The binder covered a largely hydrophobic patch of the transcription elongation factor GreA from a Parcubacteria group bacterium, formed by strands, loops and a helix and bordered by lysines.

Target sequence: MSQQIYLTKEKYEELKKELKERETIIRQKIAEDLKHAKEMGDLSENAAYSQAKNDKAFNDGKIMELEYILNHCEIIEKSEKNDKVEIGSTVKLQDENNKILEYKIVGPEESDPLKNLISYQSPLGQKLLNKKECEEIKLEKPDKTFKKYKIISIN

Starting binder, a 69-residue helical minibinder: QSKIEKRLKFLEELMEKYKKEYPGLSEEELEEIEDKGFIYAYAAGVDTPEEYEAFAEFMEKLFEEAKNR

This is the structural model for those sequences.
């Protein structure tokens, strides 16, 4: 996987804060949980110790993930011109029935299609990137016909 | 490309399944539900078993909401 990771500055700072918390506060809490589990009874208190070990493994995995993202991302800022769809853009689409749909182009880590946040890596996001107002996209339907959407605003 | 075809076939299967389970919906309601599923297939990552399950849950919620109007 060699796709470039893009983050807004706001998201970058958010992830950086999470990494710091996981390396300090959370790691310390897990270390205390491990120590407490051993003190309660090394004879058979496996549940508390097992849970603390699982918490450590999960936290260590998240730290590695966050370090990778933060060390391999490119910070982008949405331009003020709104001339074309870019990462961070909010796009209004009009379908053939004149229904209006609105989506914001975000990174895969923020993606939530239920909240109209679509990844720039998604097929829909890819079709929208770099398009201009009044341009169309086509999505293939199961019957091999196309459904057309016109970009009516970019913000 | 073939991933989108698989997702769209899955959507067709879900529509047939839930049409039978929710028989009182109008053609307009069914069309609206299918349109939302169609967009979901293009907007979401639906490649893992867990993601296909999430797709099915999304579609079921749409049918439930339409039934309860």
């Amino acid at each position: 996987m060699s796709q470039q990771i893009y983050l807004t500055k706001e998201k970058y700072e958010e992830l950086k804060k999470e990494l710091k918390e996981r390396e300090t506060i959370i790691r310390q809490k897990i270390a205390e949980d491990l120590k407490h589990a051993k003190e309660m009874g090394d004879l058979s208190e496996n549940a508390a110790y097992s849970q603390a070990k699982n918490d450590k493994a999960f936290n260590d995995g998240k730290i590695m993930e966050l370090e990778y993202i933060l060390n391999h991302c490119e910070i982008i800022e949405k331009s003020e011109k709104n001339d074309k769809v870019e990462i961070g853009s909010t796009v209004k689409l009009q379908d053939e029935n004149n229904k209006i749909l609105e989506y914001k182009i975000v990174g895969p880590e923020e993606s939530d299609p239920l909240k109209n946040l679509i990844s720039y890596q998604s097929p829909l996001g890819q079709k929208l990137l770099n398009k201009k107002e009044c341009e169309e996209i086509k999505l293939e339907k199961p019957d091999k016909t196309f459904k057309k959407y016109k970009i009516i605003s970019i913000n | 490309q073939s991933k989108i075809e698989k997702r769209l076939k899955f959507l067709e299967e879900l529509m047939e399944k839930y049409k039978k389970e929710y028989p009182g919906l109008s053609e307009e309601e069914l069309e609206e539900i299918e349109d939302k599923g169609f967009i979901y297939a293009y907007a979401a990552g639906v490649d893992t078993p867990e993601e296909y399950e999430a797709f099915a849950e999304f579609m079921e919620k749409l049918f439930e909401e339409a039934k309860n109007r």

All structures and outcomes were computed, and none was checked by experiment. Each variant was compared with the parent sequence, the best design up to that point. Edited positions always belong to the binder.

## Variant 1: A43F + F58Y

A43, in helix 2, rested on target I118, and F58, in helix 3, on target L114. The modelled interface deteriorated. F43 additionally reached target Y103, P113 and L124, and Y58 added P113. The ring at 43 may have crowded its site, though the edits were not separated.

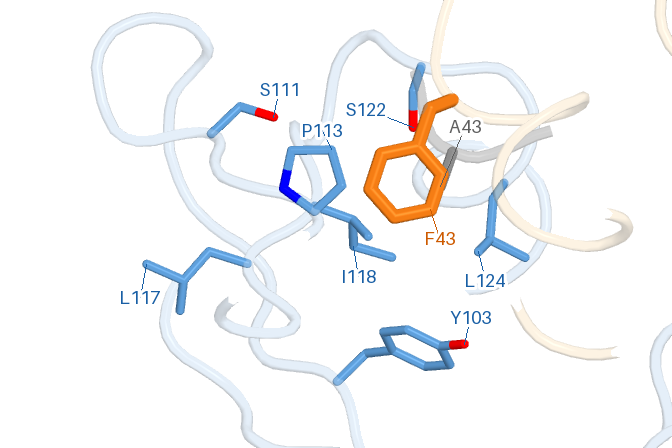
A43F beside target Y103, P113, I118 and L124, with the old side chain gray, the new one orange and target residues blue. These views use one predicted model apiece and draw its polar contacts as dashes; the text follows the consensus of the predictions, so the two can differ.

## Variant 2: I39L + F58Y

I39, in helix 2, lay against target Y103 and Y149, and F58 against L114. The pair was predicted to strengthen binding and entered the parent sequence. L39 touched target L101 and Y149, Y58 kept L114, and binder Y40 also met L114. Leucine may have fitted the strands better, but neither edit could be credited alone.

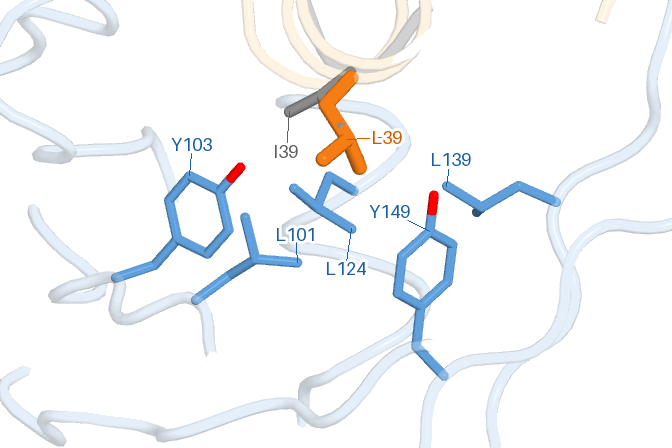
I39L among target L101, Y103 and Y149.

## Variant 3: F38L

F38, in helix 2, contacted target L139, E140, K141 and K147. The modelled interface improved, and the edit was kept. L38 retained all but E140, while binder D35 packed against target K147 and binder L39 reached Y103. The smaller side chain probably let the helix settle closer, although D35 also neared the like-charged target D95.

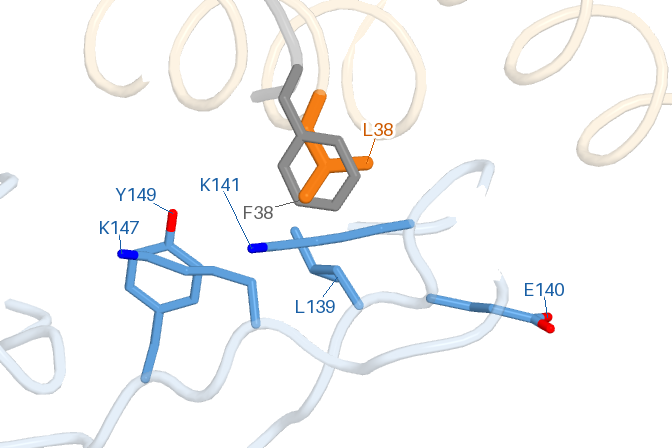
F38L beside target L139, E140, K141 and K147.

## Variant 4: L39F + A43M

In this parent, L39 touched target L101, Y103 and Y149, and A43 touched P113, I118 and L124. Predicted binding weakened sharply. F39 added target L93, L124 and L139, and M43 added Y103, but binder L38 lost K147 and Y40 lost L114. The combined bulk may have displaced the helix.

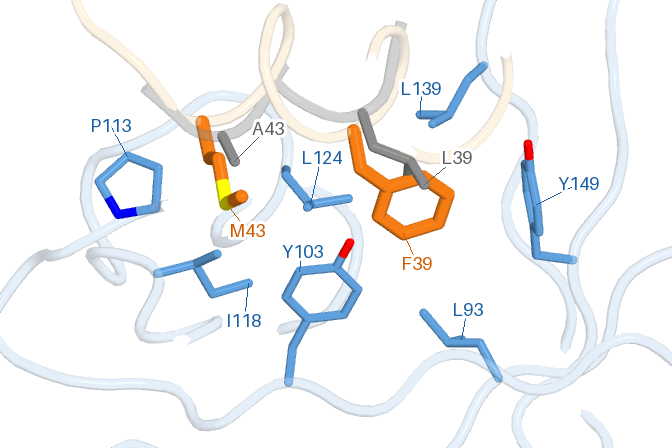
L39F + A43M among target L93, Y103, I118, L124 and L139.

## Variant 5: Y42T

Y42, in helix 2, packed against target P123, L124, K127 and L139. It hydrogen-bonded to the E140 backbone and, through its own backbone, to that of L124. The modelled interface deteriorated greatly. T42 kept only the bond to L124, apparently being too short to replace the ring and its hydroxyl.

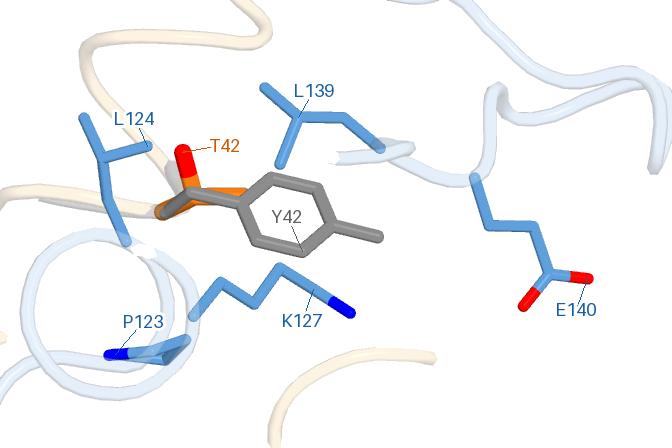
Y42T beside target P123, L124, K127, L139 and E140.

## Variant 6: E29Q

E29, in helix 2, had no stable contact with the target. Predicted binding held steady. Q29 made none either, so the lost charge seemed unimportant.

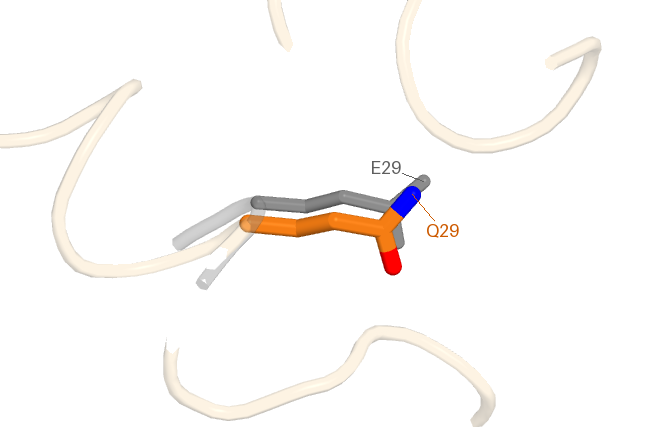
E29Q, with no target residue close enough to draw.

## Variant 7: G45N

G45 sat in the loop after helix 2, without lasting target contact. This edit improved the modelled interface and was carried forward. N45 also stayed clear of the target, so contacts did not explain the gain. Asparagine tolerates many backbone angles favored by glycine and may have steadied the turn.

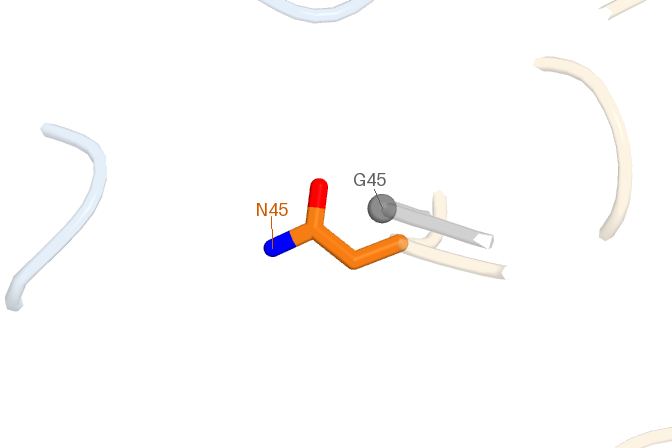
G45N, with no target residue within drawing range.

## Variant 8: K19R + E29Q

Neither K19, in helix 1, nor E29 engaged the target consistently. The modelled interface was about as good as before. The replacements also stayed off the target, and binder Y42 lost its contact with P123 at no evident cost.

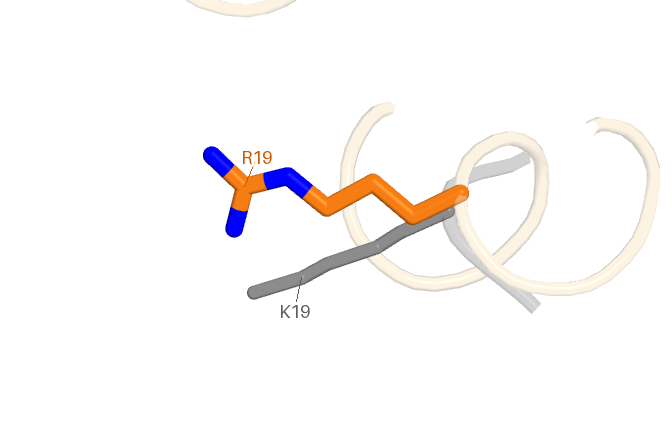
K19R, with no target residue nearby to show.

## Variant 9: Y40V + A43M

Y40, in helix 2, leaned on target L114, and A43 on P113, I118 and L124. Together the edits were predicted to weaken binding. V40 lost hold of the target, and M43 extended to Y103. Binder Y42 stopped packing on L124, and the salt bridge from binder E32 to target K99 disappeared. Lost coverage at 40, crowding at 43 or both could have been responsible.

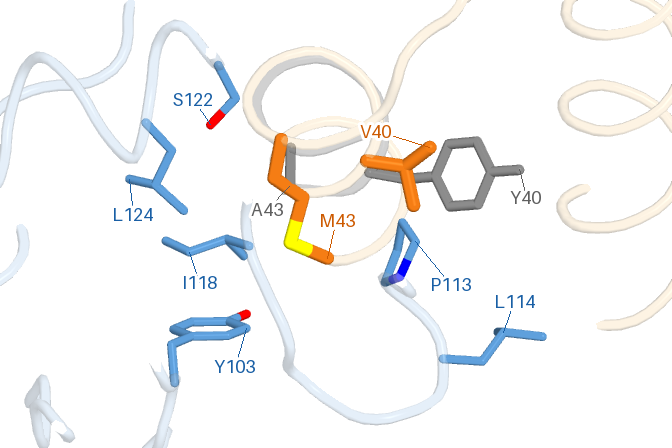
Y40V + A43M beside target Y103, P113, L114, I118 and L124.

## Variant 10: L38F

L38 lay against target L139, K141 and K147. Restoring phenylalanine caused a large deterioration in the modelled interface. F38 regained target E140, but binder E32 lost its salt bridge, D35 its packing on K147 and Y40 its contact with L114. As in variant 3, the ring seemed to hinder its neighbors.

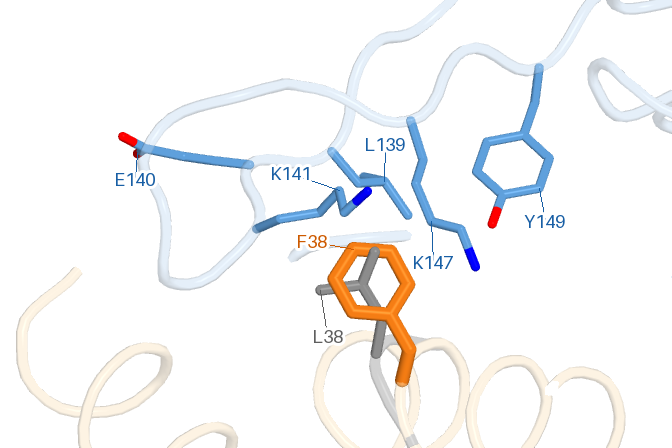
L38F beside target L139, E140, K141 and K147.

## Variant 11: I4M

I4, in helix 1, had no persistent target contact in this parent. Predicted binding barely moved. M4 reached target P123, a peripheral contact that apparently added little.

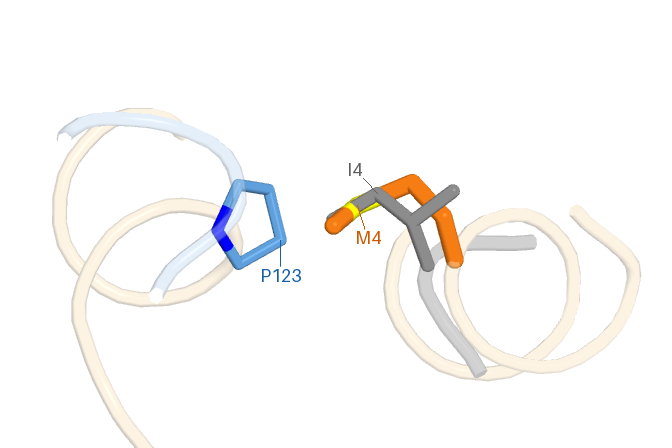
I4M next to target P123.

## Variant 12: E29Q

E29, still clear of the target, was edited alone in the parent carrying N45. The modelled interface was essentially unchanged. Q29 found no partner, and the bridge from binder E32 to target K99 vanished, suggesting that it was dispensable.

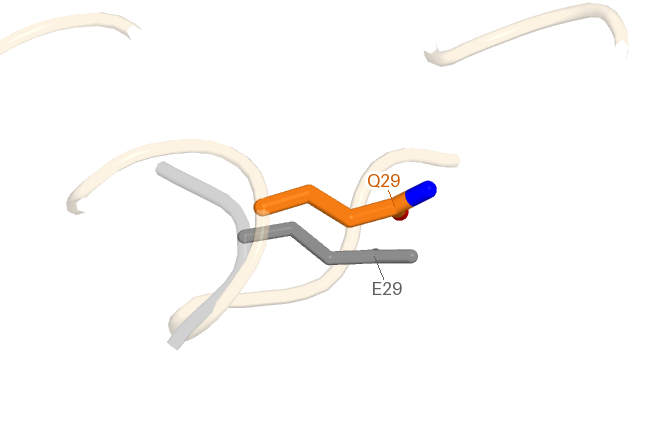
E29Q, with no target residue near enough to appear.

## Variant 13: K6R

K6, in helix 1, did not touch the target steadily. Arginine left predicted binding much the same, probably because it kept the charge and also stayed outside the interface.

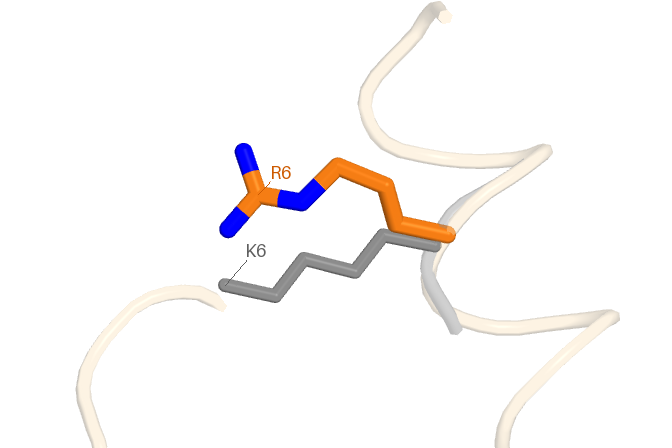
K6R, with no target residue in range.

## Variant 14: A44K

A44, in the loop just past helix 2, rested on target P113. The edit was predicted to weaken binding substantially. K44 still touched P113, but binder Y40 lost L114. A long, charged side chain probably suited this nonpolar target loop poorly.

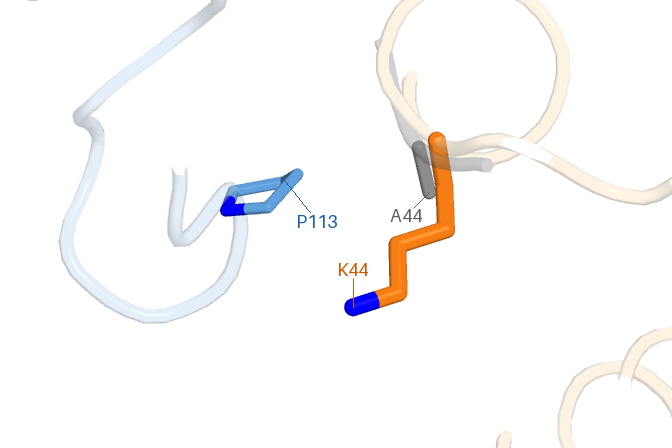
A44K against target P113.

## Variant 15: A43L

A43 nestled among target P113, I118 and L124. With leucine there, the modelled interface deteriorated markedly. L43 added target Y103, while binder Y40 lost L114, Y42 its packing on L124 and E32 its salt bridge. This single edit supported the crowding suspected with phenylalanine and methionine.

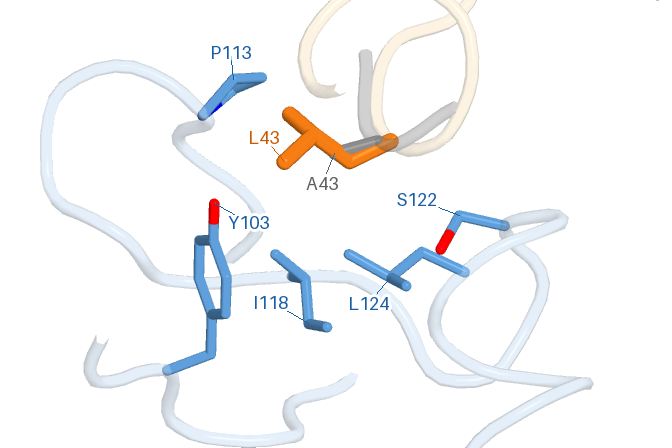
A43L among target Y103, P113, I118 and L124.

## Variant 16: E5Y + D35Y

E5, in helix 1, had no regular partner in this parent. D35, in helix 2, packed and formed a salt bridge with target K147, close to the acidic D95. Predicted binding became much weaker. Y5 only grazed target K144, and Y35 lay on L101, K147 and Y149. The bridges from binder positions 32 and 35 were gone. Losing the charge at 35 was a plausible cause, though it was not isolated.

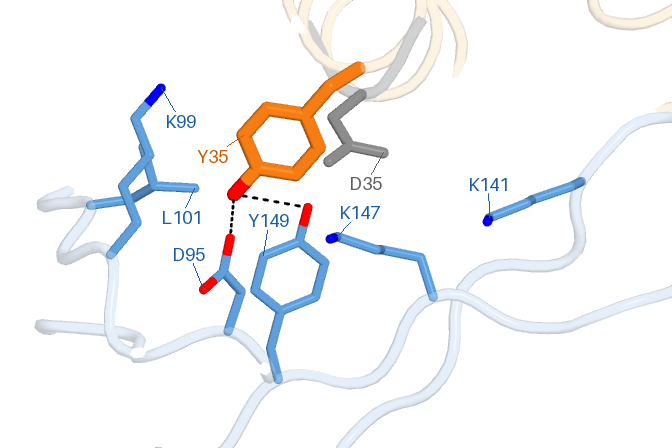
D35Y near target D95, K99, L101, K147 and Y149.

## Variant 17: A43S

A43 again began against target P113, I118 and L124. The modelled interface neither improved nor deteriorated appreciably. S43 kept the same partners without reaching Y103, suggesting that small size mattered more here than hydrophobicity.

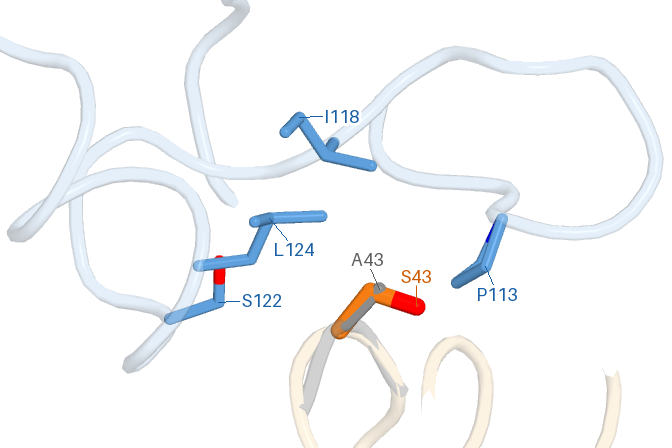
A43S among target P113, I118, S122 and L124.

## Variant 18: E12L + Y42H

E12, in helix 1, touched target P142. Y42 spanned target P123, L124, K127 and L139 and hydrogen-bonded to the L124 and E140 backbones. A large loss of binding was predicted. L12 kept P142. H42 preserved the hydrogen bonds and touched L139 and E140, but no longer packed on P123, L124 or K127. Lost aromatic coverage would agree with variant 5, although E12L may have contributed.

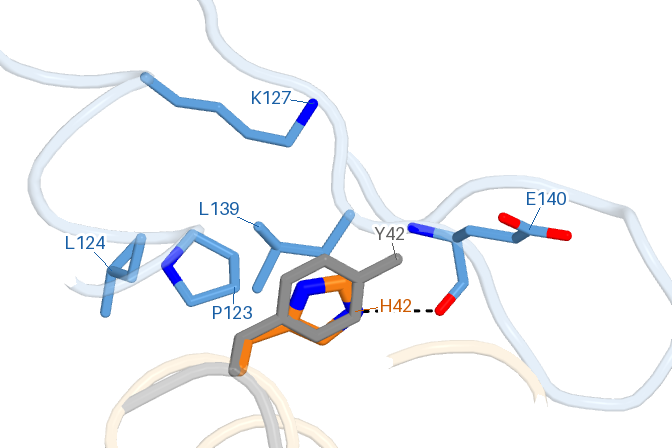
Y42H beside target P123, L124, K127, L139 and E140.

## The resulting design

The best design was variant 7, carrying F38L + I39L + G45N + F58Y. Its interface was confidently modelled and much improved over the start.

Final sequence: QSKIEKRLKFLEELMEKYKKEYPGLSEEELEEIEDKGLLYAYAANVDTPEEYEAFAEYMEKLFEEAKNR

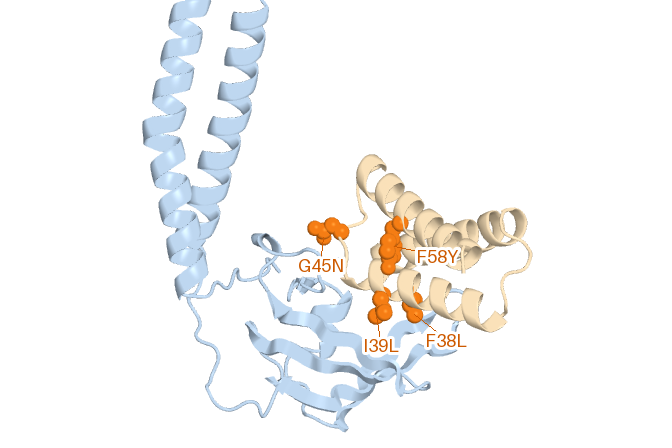
The final complex, with the target pale blue, the binder pale orange and the changed side chains as orange spheres.

## What the target wanted

The predictions favored an interface carried by helix 2, with tyrosine at 42 covering target P123, L124, K127 and L139 and bonding to the E140 backbone. Position 38 did better with leucine than phenylalanine against target L139, K141 and K147. Position 43 suited alanine or serine, and 44 suited alanine against target P113.

Less firmly, because their edits came in pairs, the models favored leucine at 39 against target L101 and Y149, tyrosines at 40 and 58 over L114, and aspartate at 35 facing K147. Asparagine at 45 helped without touching the target. Binder L8 and E12 covered target P142, while the conservative edits at 4, 6, 19 and 29 made little difference.

The predictions argued against bulk at 38 and 43, lysine at 44 and a smaller side chain at 42. Larger residues often touched more of the target while their neighbors lost contact, so the fit of the whole helix appeared to matter most.